Shaping a nanobody against an oak ribonuclease 3-like protein

The surface this nanobody covers is made of helices lying beside a strand and its adjoining loops, with both greasy and polar side chains. It belongs to ribonuclease 3-like protein 2 of the cork oak, Quercus suber, and the sequence used may be just one domain.

Target: MPTNVGRLDFSFGLNKSFEIDGAKQKLHELCGKKKWPKPIYSLEKDEGPPQDKKYVSSVQIPTVDDILYIEGDEKSTVKEAQNSAASWIICALQESNYL

Starting nanobody: DVQLVESGGGLVNPGGSLRLSCAASGRTFSINTIGWFRQAPGKEREFVVAIRYNGRTYDAVSLEGRFTISRDNAKNTVYLQINSLRPEDTAVYYCASASPFYGRSPSEVSGYDYWGQGTLVTVSS

Predicted complex (target, then binder):
Amino acid sequence: MPTNVGRLDFSFGLNKSFEIDGAKQKLHELCGKKKWPKPIYSLEKDEGPPQDKKYVSSVQIPTVDDILYIEGDEKSTVKEAQNSAASWIICALQESNYL
Amino acid sequence: DVQLVESGGGLVNPGGSLRLSCAASGRTFSINTIGWFRQAPGKEREFVVAIRYNGRTYDAVSLEGRFTISRDNAKNTVYLQINSLRPEDTAVYYCASASPFYGRSPSEVSGYDYWGQGTLVTVSS
Repeated sequence: MPTNVGRLDFSFGLNKSFEIDGAKQKLHELCGKKKWPKPIYSLEKDEGPPQDKKYVSSVQIPTVDDILYIEGDEKSTVKEAQNSAASWIICALQESNYL
Repeated sequence: DVQLVESGGGLVNPGGSLRLSCAASGRTFSINTIGWFRQAPGKEREFVVAIRYNGRTYDAVSLEGRFTISRDNAKNTVYLQINSLRPEDTAVYYCASASPFYGRSPSEVSGYDYWGQGTLVTVSS
């Protein structure tokens, strides 16, 4: 599989949110390659008025050995919150040598 | 493996402030959850505050916001700012590191895999 998750520079976040474009799709493909269950997203925060919504999503992968769980950054849309959670769990998988 | 070294403890007057540091040796730990705990003589280790990789913080409500955690990923260091020090804050302060995947409560001692040696804070009466 040619998917390149790549190594991420955690110090990158000096003044920016951490994001991987298309992280949900990339995580789905990674799970398929690893023969892991599909990622499960849960909405952990849903607050604020319509023009200032604040969402936080988590993502969970119940592998044979471990339950892998990460919360993403606070975002203004659910889609962005899920992408943030996916971005962070990909990064954590790299740091932990699961890939 | 993560190695943690606390520093900055000492003797302080009531009402004073103190900044503790928790530095990682040998490897980045920017993705891990870092927590501060404290243990006063004769008492169990008590949760103080924690910070996750994304900057989200968790603090013990009983400490009334006097304890603030921050993280400098470039230096692999986490800081604990303690304000308005009281004699009851006298304790050994420990930093600890947990996998980012441990997702339940950052206040649980059992969730932390690596611990520093501790730094003593004494608040004079």

All structures and outcomes here are computed, and none has been checked by experiment. Residues are numbered sequentially along each chain, not by an antibody scheme. Every change is in the binder, mostly in its recognition loops, CDR1 to CDR3. Each candidate is compared with the parent sequence, the best design so far. At the outset, that is a nanobody with no reliably predicted position on the target.

1. What happens with Tyr53Trp in CDR2 and Phe101Ser in CDR3? Result: computed binding goes down. One aromatic side chain grows and another gives way to a small polar one. Neither parent nor candidate docks reliably, so contacts cannot explain the drop.

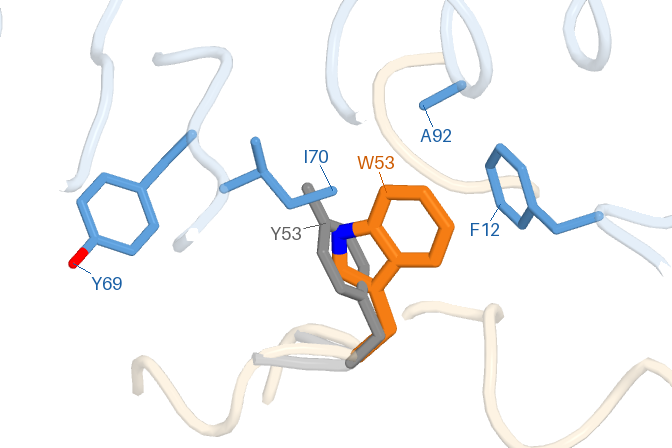
Tyr53Trp near target Tyr69, Ile70 and Ala92, with the old binder laid onto the new pose; in close-ups the old side chain is gray, the new one orange and the target blue. The close-ups each come from a single predicted structure, whose polar contacts are dashed; the text counts only contacts that most of the models share.

2. How do Tyr53Ser and Tyr58Leu, both in CDR2, fare? Result: computed binding falls. The loop gives up its aromatic rings at these positions, but with the binder's placement still uncertain, no particular contact can be blamed.

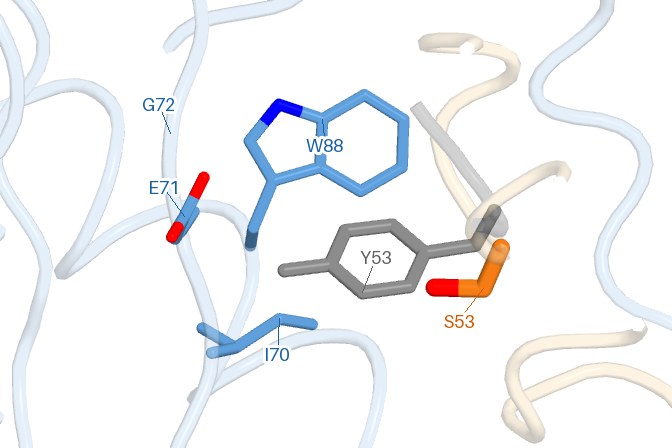
Tyr53Ser with target Ile70, Glu71, Gly72 and Trp88.

3. What follows from Ile31Thr and Asn32Tyr in CDR1, with Gly55Arg in CDR2? Result: computed binding goes up, and all are carried forward. A credible pose emerges. Thr31 rests against target Trp88, Cys91, Ala92 and Glu95, hydrogen bonding to Glu95 through both backbone and side chain. Threonine plausibly suits this spot because it offers a methyl to the greasy helix face and a hydroxyl to the acid. Tyr32 only grazes target Glu95 and Ser96, and Arg55 has no lasting partner, though no change is tested alone.

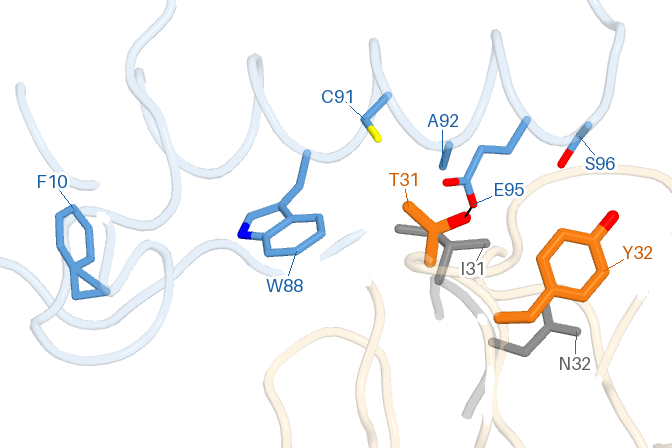
Ile31Thr and Asn32Tyr with target Trp88, Cys91, Ala92, Glu95 and Ser96.

4. Where do Arg27Glu and Thr31Val in CDR1, plus Phe101Met, lead? Result: computed binding drops, and the pose becomes uncertain. In the parent, Arg27 hydrogen bonds to the backbone of target Glu95. Phe101 nestles among target Leu68, Ile70, Ile89, Ala92, Leu93, Ser96 and Tyr98, while its backbone bonds to that of Tyr69. A reversed charge, a missing hydroxyl and a flexible chain replacing a ring could each contribute.

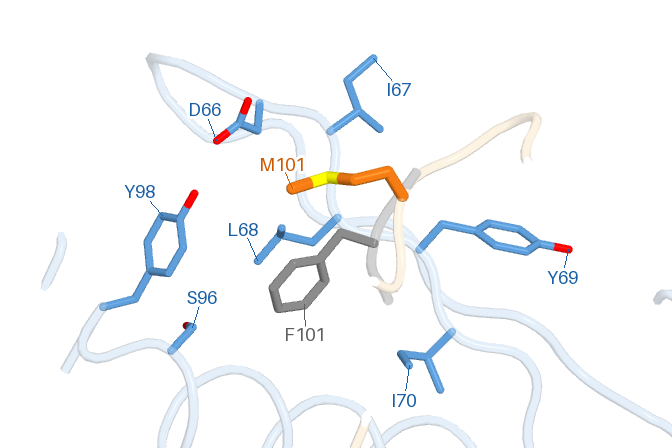
Phe101Met with target Leu68, Tyr69, Ile70 and Tyr98.

5. What about Tyr32Gly, together with Pro100Val and Phe101Arg in CDR3? Result: computed binding goes down sharply, leaving no dependable pose. Pro100 had touched target Ile70, and Tyr32 had sat at the interface's edge. Arginine probably fits poorly in the greasy site Phe101 occupied, while adding glycine and removing proline may loosen both loops.

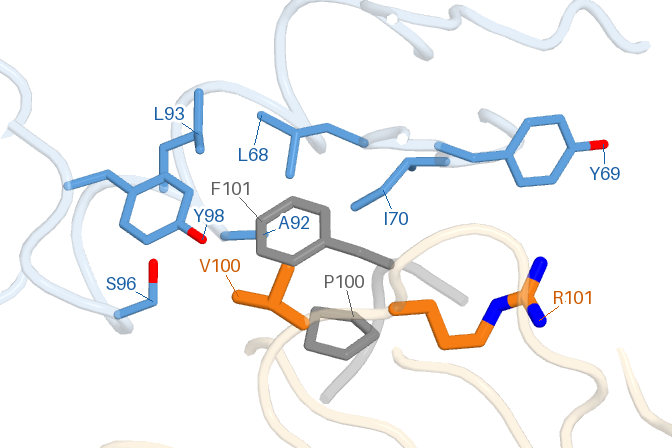
Phe101Arg and Pro100Val with target Leu68, Ile70, Ala92 and Leu93.

6. How does Thr31Val do alongside Tyr53Ser? Result: computed binding declines, and the placement is again unsure. Tyr53 had lain against target Ile70 and Trp88 and hydrogen bonded to the backbone of Glu71. Serine is likely too short to do both, and valine lacks the hydroxyl that Thr31 offered target Glu95.

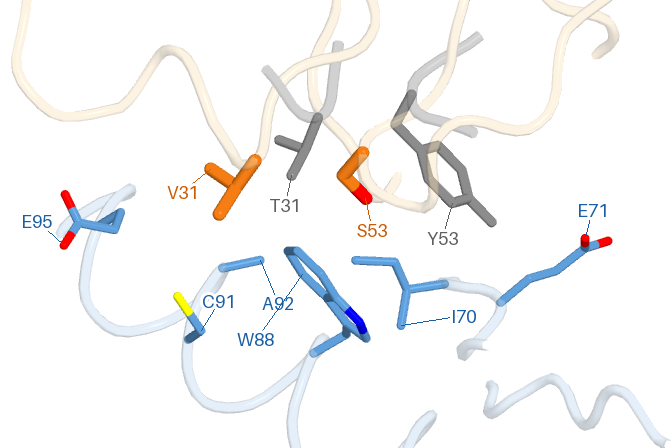
Thr31Val and Tyr53Ser with target Ile70, Glu71, Trp88 and Glu95.

7. What comes of Tyr53His with Tyr102Asp in CDR3? Result: computed binding goes up greatly, and this candidate becomes the parent sequence. With a smaller ring, His53 keeps tyrosine's contacts to target Ile70, Trp88 and the Glu71 backbone. Tyr102 had touched and hydrogen bonded to target Asp66, whereas Asp102 has no regular partner. Pro100 moves from target Ile70 to Ala92, and Phe101 also leaves Ile70. The binder may be seated better, but the contacts do not account for so large a gain.

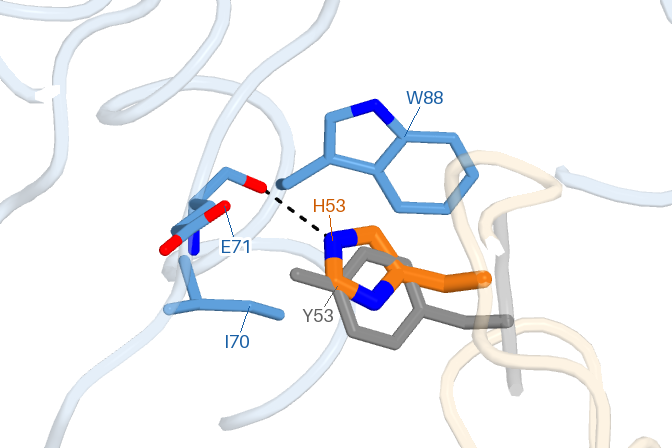
Tyr53His with target Ile70, Glu71 and Trp88.

8. What do Ser30Ile and Thr31Met do in CDR1? Result: computed binding falls steeply. Ser30 and Thr31 had both hydrogen bonded to target Glu95 through backbone and side chain. In a shifted pose, Ile30 touches target Phe10, and Met31 touches Phe10, Trp88 and Ala92. The bonds to Glu95 disappear, as does the one from binder Thr28, and Phe101 leaves target Tyr69. Greasy contact seems a poor trade for this polar network.

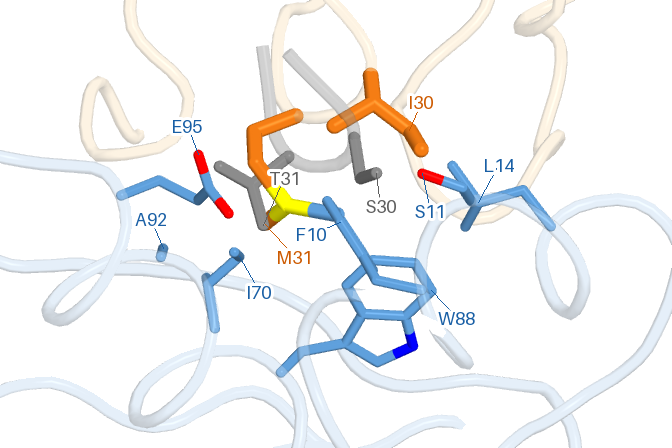
Thr31Met and Ser30Ile with target Phe10, Trp88, Ala92 and Glu95.

9. What if Thr31Val is paired with His53Tyr? Result: computed binding goes down by a wide margin. Val31 preserves threonine's packing and backbone bond but cannot make its side-chain bond to target Glu95, and binder Thr28 loses its bond too. Tyr53 makes the same contacts as histidine. Tyr32 now leans on target Glu95 and Phe101 regains Ile70, without compensating. Since valine closely matches threonine in shape, the hydroxyl is a likely factor, though the change at 53 may share the blame.

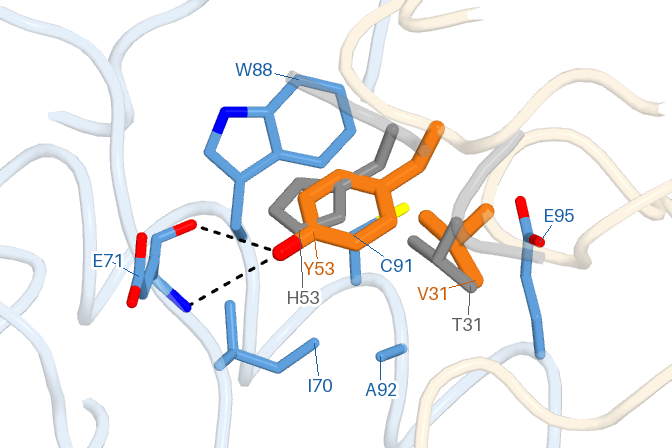
Thr31Val and His53Tyr with target Ile70, Trp88 and Glu95.

10. How do Ser30Asp, Tyr32Ile and Pro100Glu work out? Result: computed binding plunges, and no trustworthy pose remains. Ser30 had bonded to target Glu95, with Tyr32 just alongside, and Pro100 had rested on target Ala92. The new acids may be repelled by Glu95, and glutamate is an unlikely partner for alanine's methyl group.

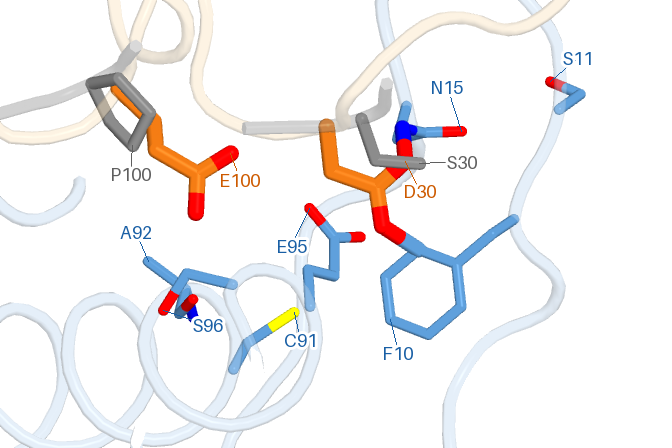
Ser30Asp and Pro100Glu with target Cys91, Ala92, Glu95 and Ser96.

11. What is the effect of Ile34Met in CDR1 and Ser110Glu in CDR3? Result: computed binding goes up, and both join the parent sequence. Neither position touches the target consistently, before or after. An indirect effect on loop shape is possible, but the contacts offer no explanation.

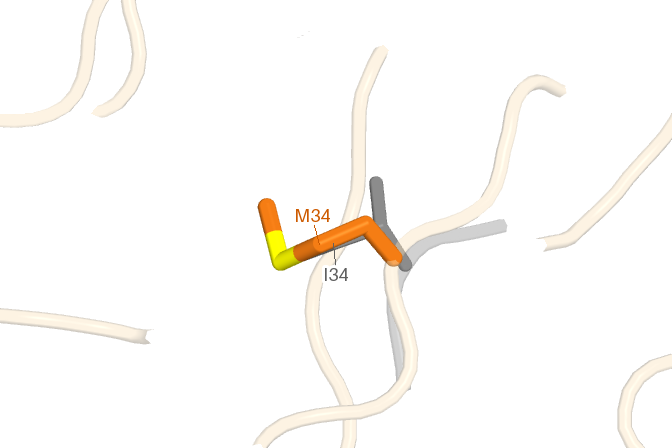
Ile34Met, with no target residue close enough to be drawn.

12. How does Asn54Tyr in CDR2 combine with Pro100Glu? Result: computed binding drops heavily, and the docking becomes unreliable. Asn54 had hydrogen bonded to the backbone of target Gly72, a job a bulky tyrosine may be unable to do there. Glutamate again replaces the proline beside target Ala92, so either change could be responsible.

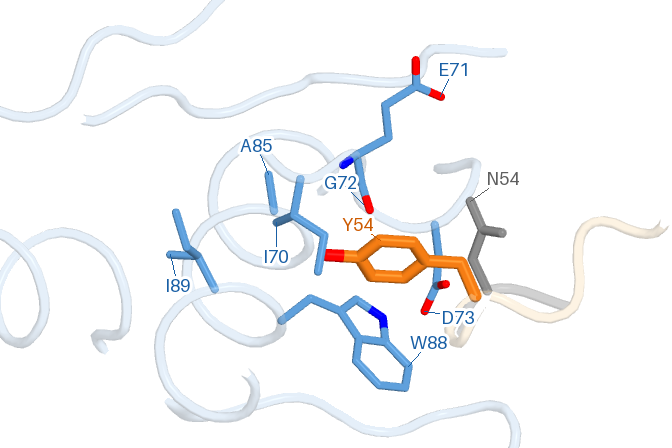
Asn54Tyr laid onto the earlier design's pose, with target Glu71, Gly72, Asp73 and Trp88.

13. And Asn54Tyr with Phe101Ser? Result: computed binding is far lower, with no settled pose. Besides losing the asparagine that bonded to target Gly72, the binder gives up the ring that contacted target Leu68, Tyr69, Ile89, Ala92, Leu93 and Tyr98. Serine would presumably leave much of that site empty.

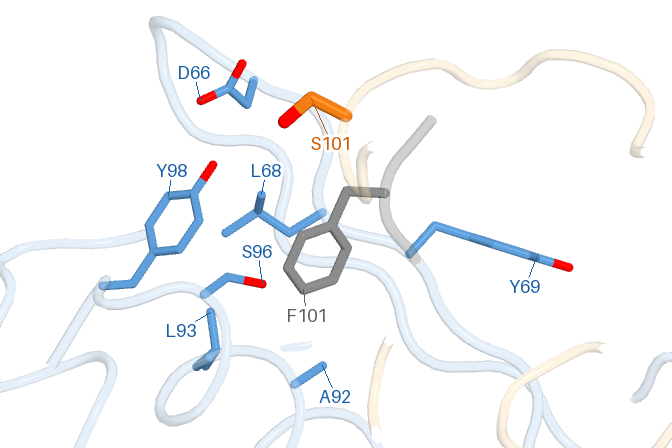
Phe101Ser laid onto the earlier design's pose, with target Leu68, Tyr69, Leu93 and Tyr98.

14. What do Tyr32Phe, Asn54Tyr and Phe101Val bring? Result: computed binding goes down markedly, and the pose is uncertain. Valine is hydrophobic but may be too short to reach across Phe101's site. Position 32 also loses its hydroxyl, and Asn54Tyr has never appeared alone, so the costs cannot be separated.

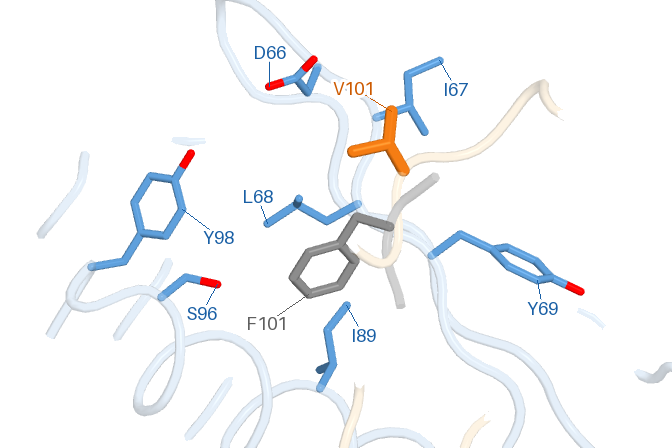
Phe101Val with target Leu68, Tyr69, Ile89 and Tyr98.

15. How do Thr31Ile, Tyr32Ser and Arg55Leu compare? Result: computed binding sinks far below the parent's. Ile31 touches target Ala92 and Glu95 but loses Trp88, Cys91 and threonine's hydrogen bonds. Ser32 no longer reaches the target, and Leu55 lacks the contact that Arg55 makes with target Lys16 in this parent. Binder Thr28 and the Ser30 backbone also release Glu95. Phe101 trades packing against target Tyr69 for a backbone bond to it and picks up Ser96, apparently too little to offset the weakened CDR1.

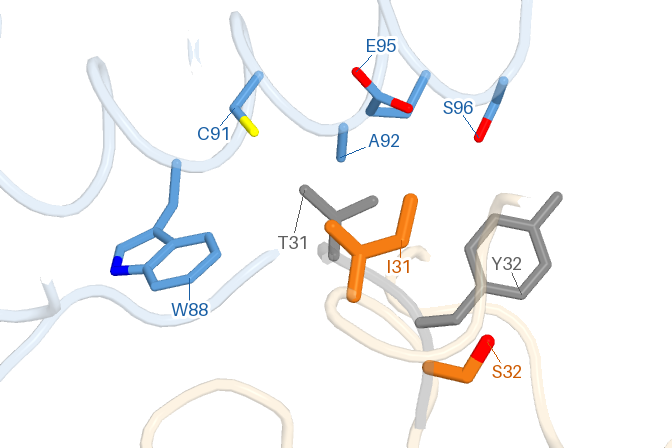
Thr31Ile and Tyr32Ser with target Trp88, Cys91, Ala92 and Glu95.

16. What happens when Tyr32Ser accompanies Ser105Pro in CDR3? Result: computed binding goes down a long way. Ser32 loses tyrosine's light touch on target Glu95 and Ser96, and position 105 stays out of regular contact. Yet the pose moves: binder Arg27, Thr28 and Ser30 lose hydrogen bonds to Glu95, with Arg27 turning to target Asn97. Tyr32 may help position CDR1, or the new proline may distort CDR3.

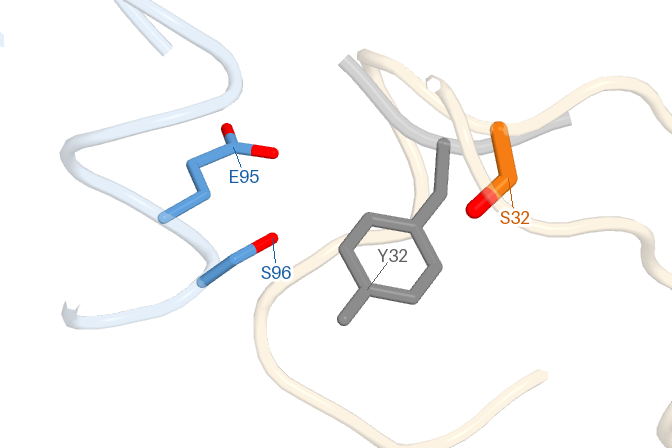
Tyr32Ser with target Glu95 and Ser96.

17. Where do Arg27Tyr, Phe29Tyr and Tyr32Leu, all in CDR1, leave the design? Result: computed binding decreases. Tyr27 lacks arginine's bond to the backbone of target Glu95. The backbone of Phe29 had also bonded to Glu95, which Tyr29 merely brushes. Leu32 is out of contact, and Phe101 loses target Tyr69. A looser hold on Glu95 is again a plausible cause.

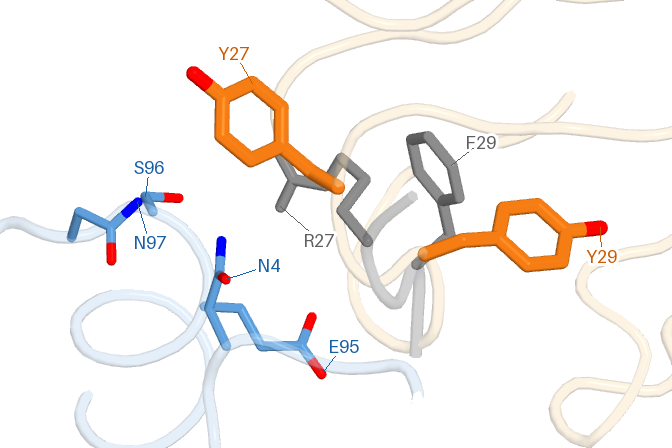
Arg27Tyr and Phe29Tyr with target Glu95, Ser96 and Asn97.

18. What do Tyr32Pro and Phe101Tyr produce? Result: computed binding falls sharply. The pose shifts, bringing Pro32 against target Phe10. Tyr101 keeps target Leu68, Ala92, Leu93 and Tyr98, adds Ser96 and bonds to the Tyr69 backbone, but no longer packs with Tyr69 or Ile89. Binder Arg27 and Thr28 let go of target Glu95, and Thr31 leaves Cys91. Proline may bend CDR1, or the added hydroxyl may displace the ring at 101.

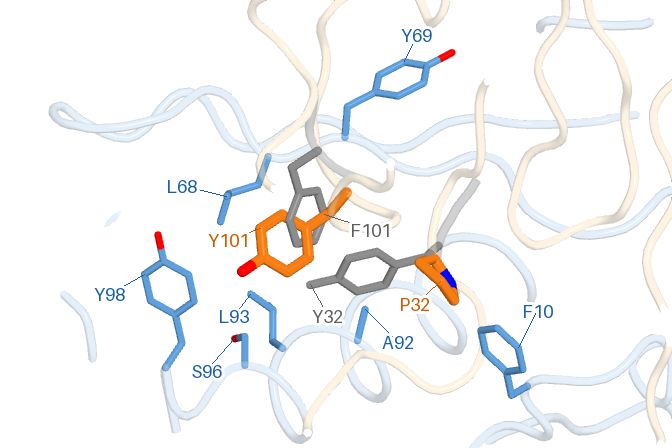
Phe101Tyr and Tyr32Pro with target Phe10, Leu68, Tyr69 and Leu93.

The best design overall is candidate 11, which carries Ile31Thr, Asn32Tyr, Ile34Met, Tyr53His, Gly55Arg, Tyr102Asp and Ser110Glu. Its computed binding is far above the start's, and its interface is predicted with confidence.

Final nanobody: DVQLVESGGGLVNPGGSLRLSCAASGRTFSTYTMGWFRQAPGKEREFVVAIRHNRRTYDAVSLEGRFTISRDNAKNTVYLQINSLRPEDTAVYYCASASPFDGRSPSEVEGYDYWGQGTLVTVSS

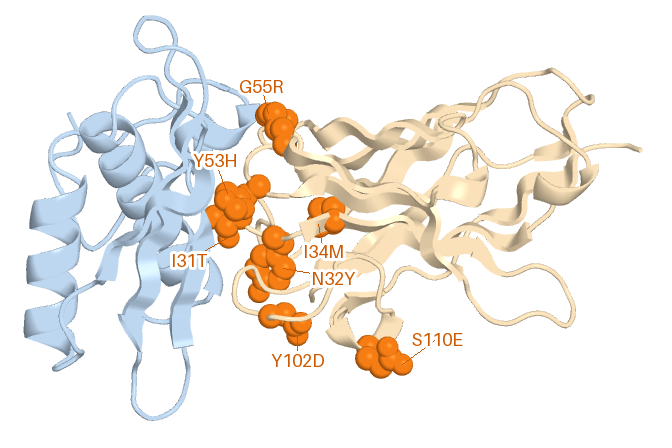
The whole final complex, with the target pale blue, the binder pale orange and side chains that differ from the start as orange spheres.

So what does this target want? Since changes always came in groups, the preferences are inferences. The predictions favor a CDR1 that surrounds target Glu95 with hydrogen bonds, from the side chains of Arg27, Thr28 and Thr31 and the backbone of residues 29 to 31. Position 31 appears to need a small side chain that both packs and bonds, and Tyr32 is worth keeping despite its slight contact.

In CDR2, they favor a compact, hydrogen-bonding ring such as His53 against target Ile70, Trp88 and Glu71, and a short amide, Asn54, for the Gly72 backbone. In CDR3, they favor Pro100 on target Ala92 and the nonpolar ring of Phe101 between the target's strand and helix. Binder Arg55 and framework Ala74 add contacts with target Lys16 and Leu14.

The predictions argue against purely greasy side chains at 31, acids at 27, 30 or 100, a bulky ring at 54, and small or charged replacements for Phe101.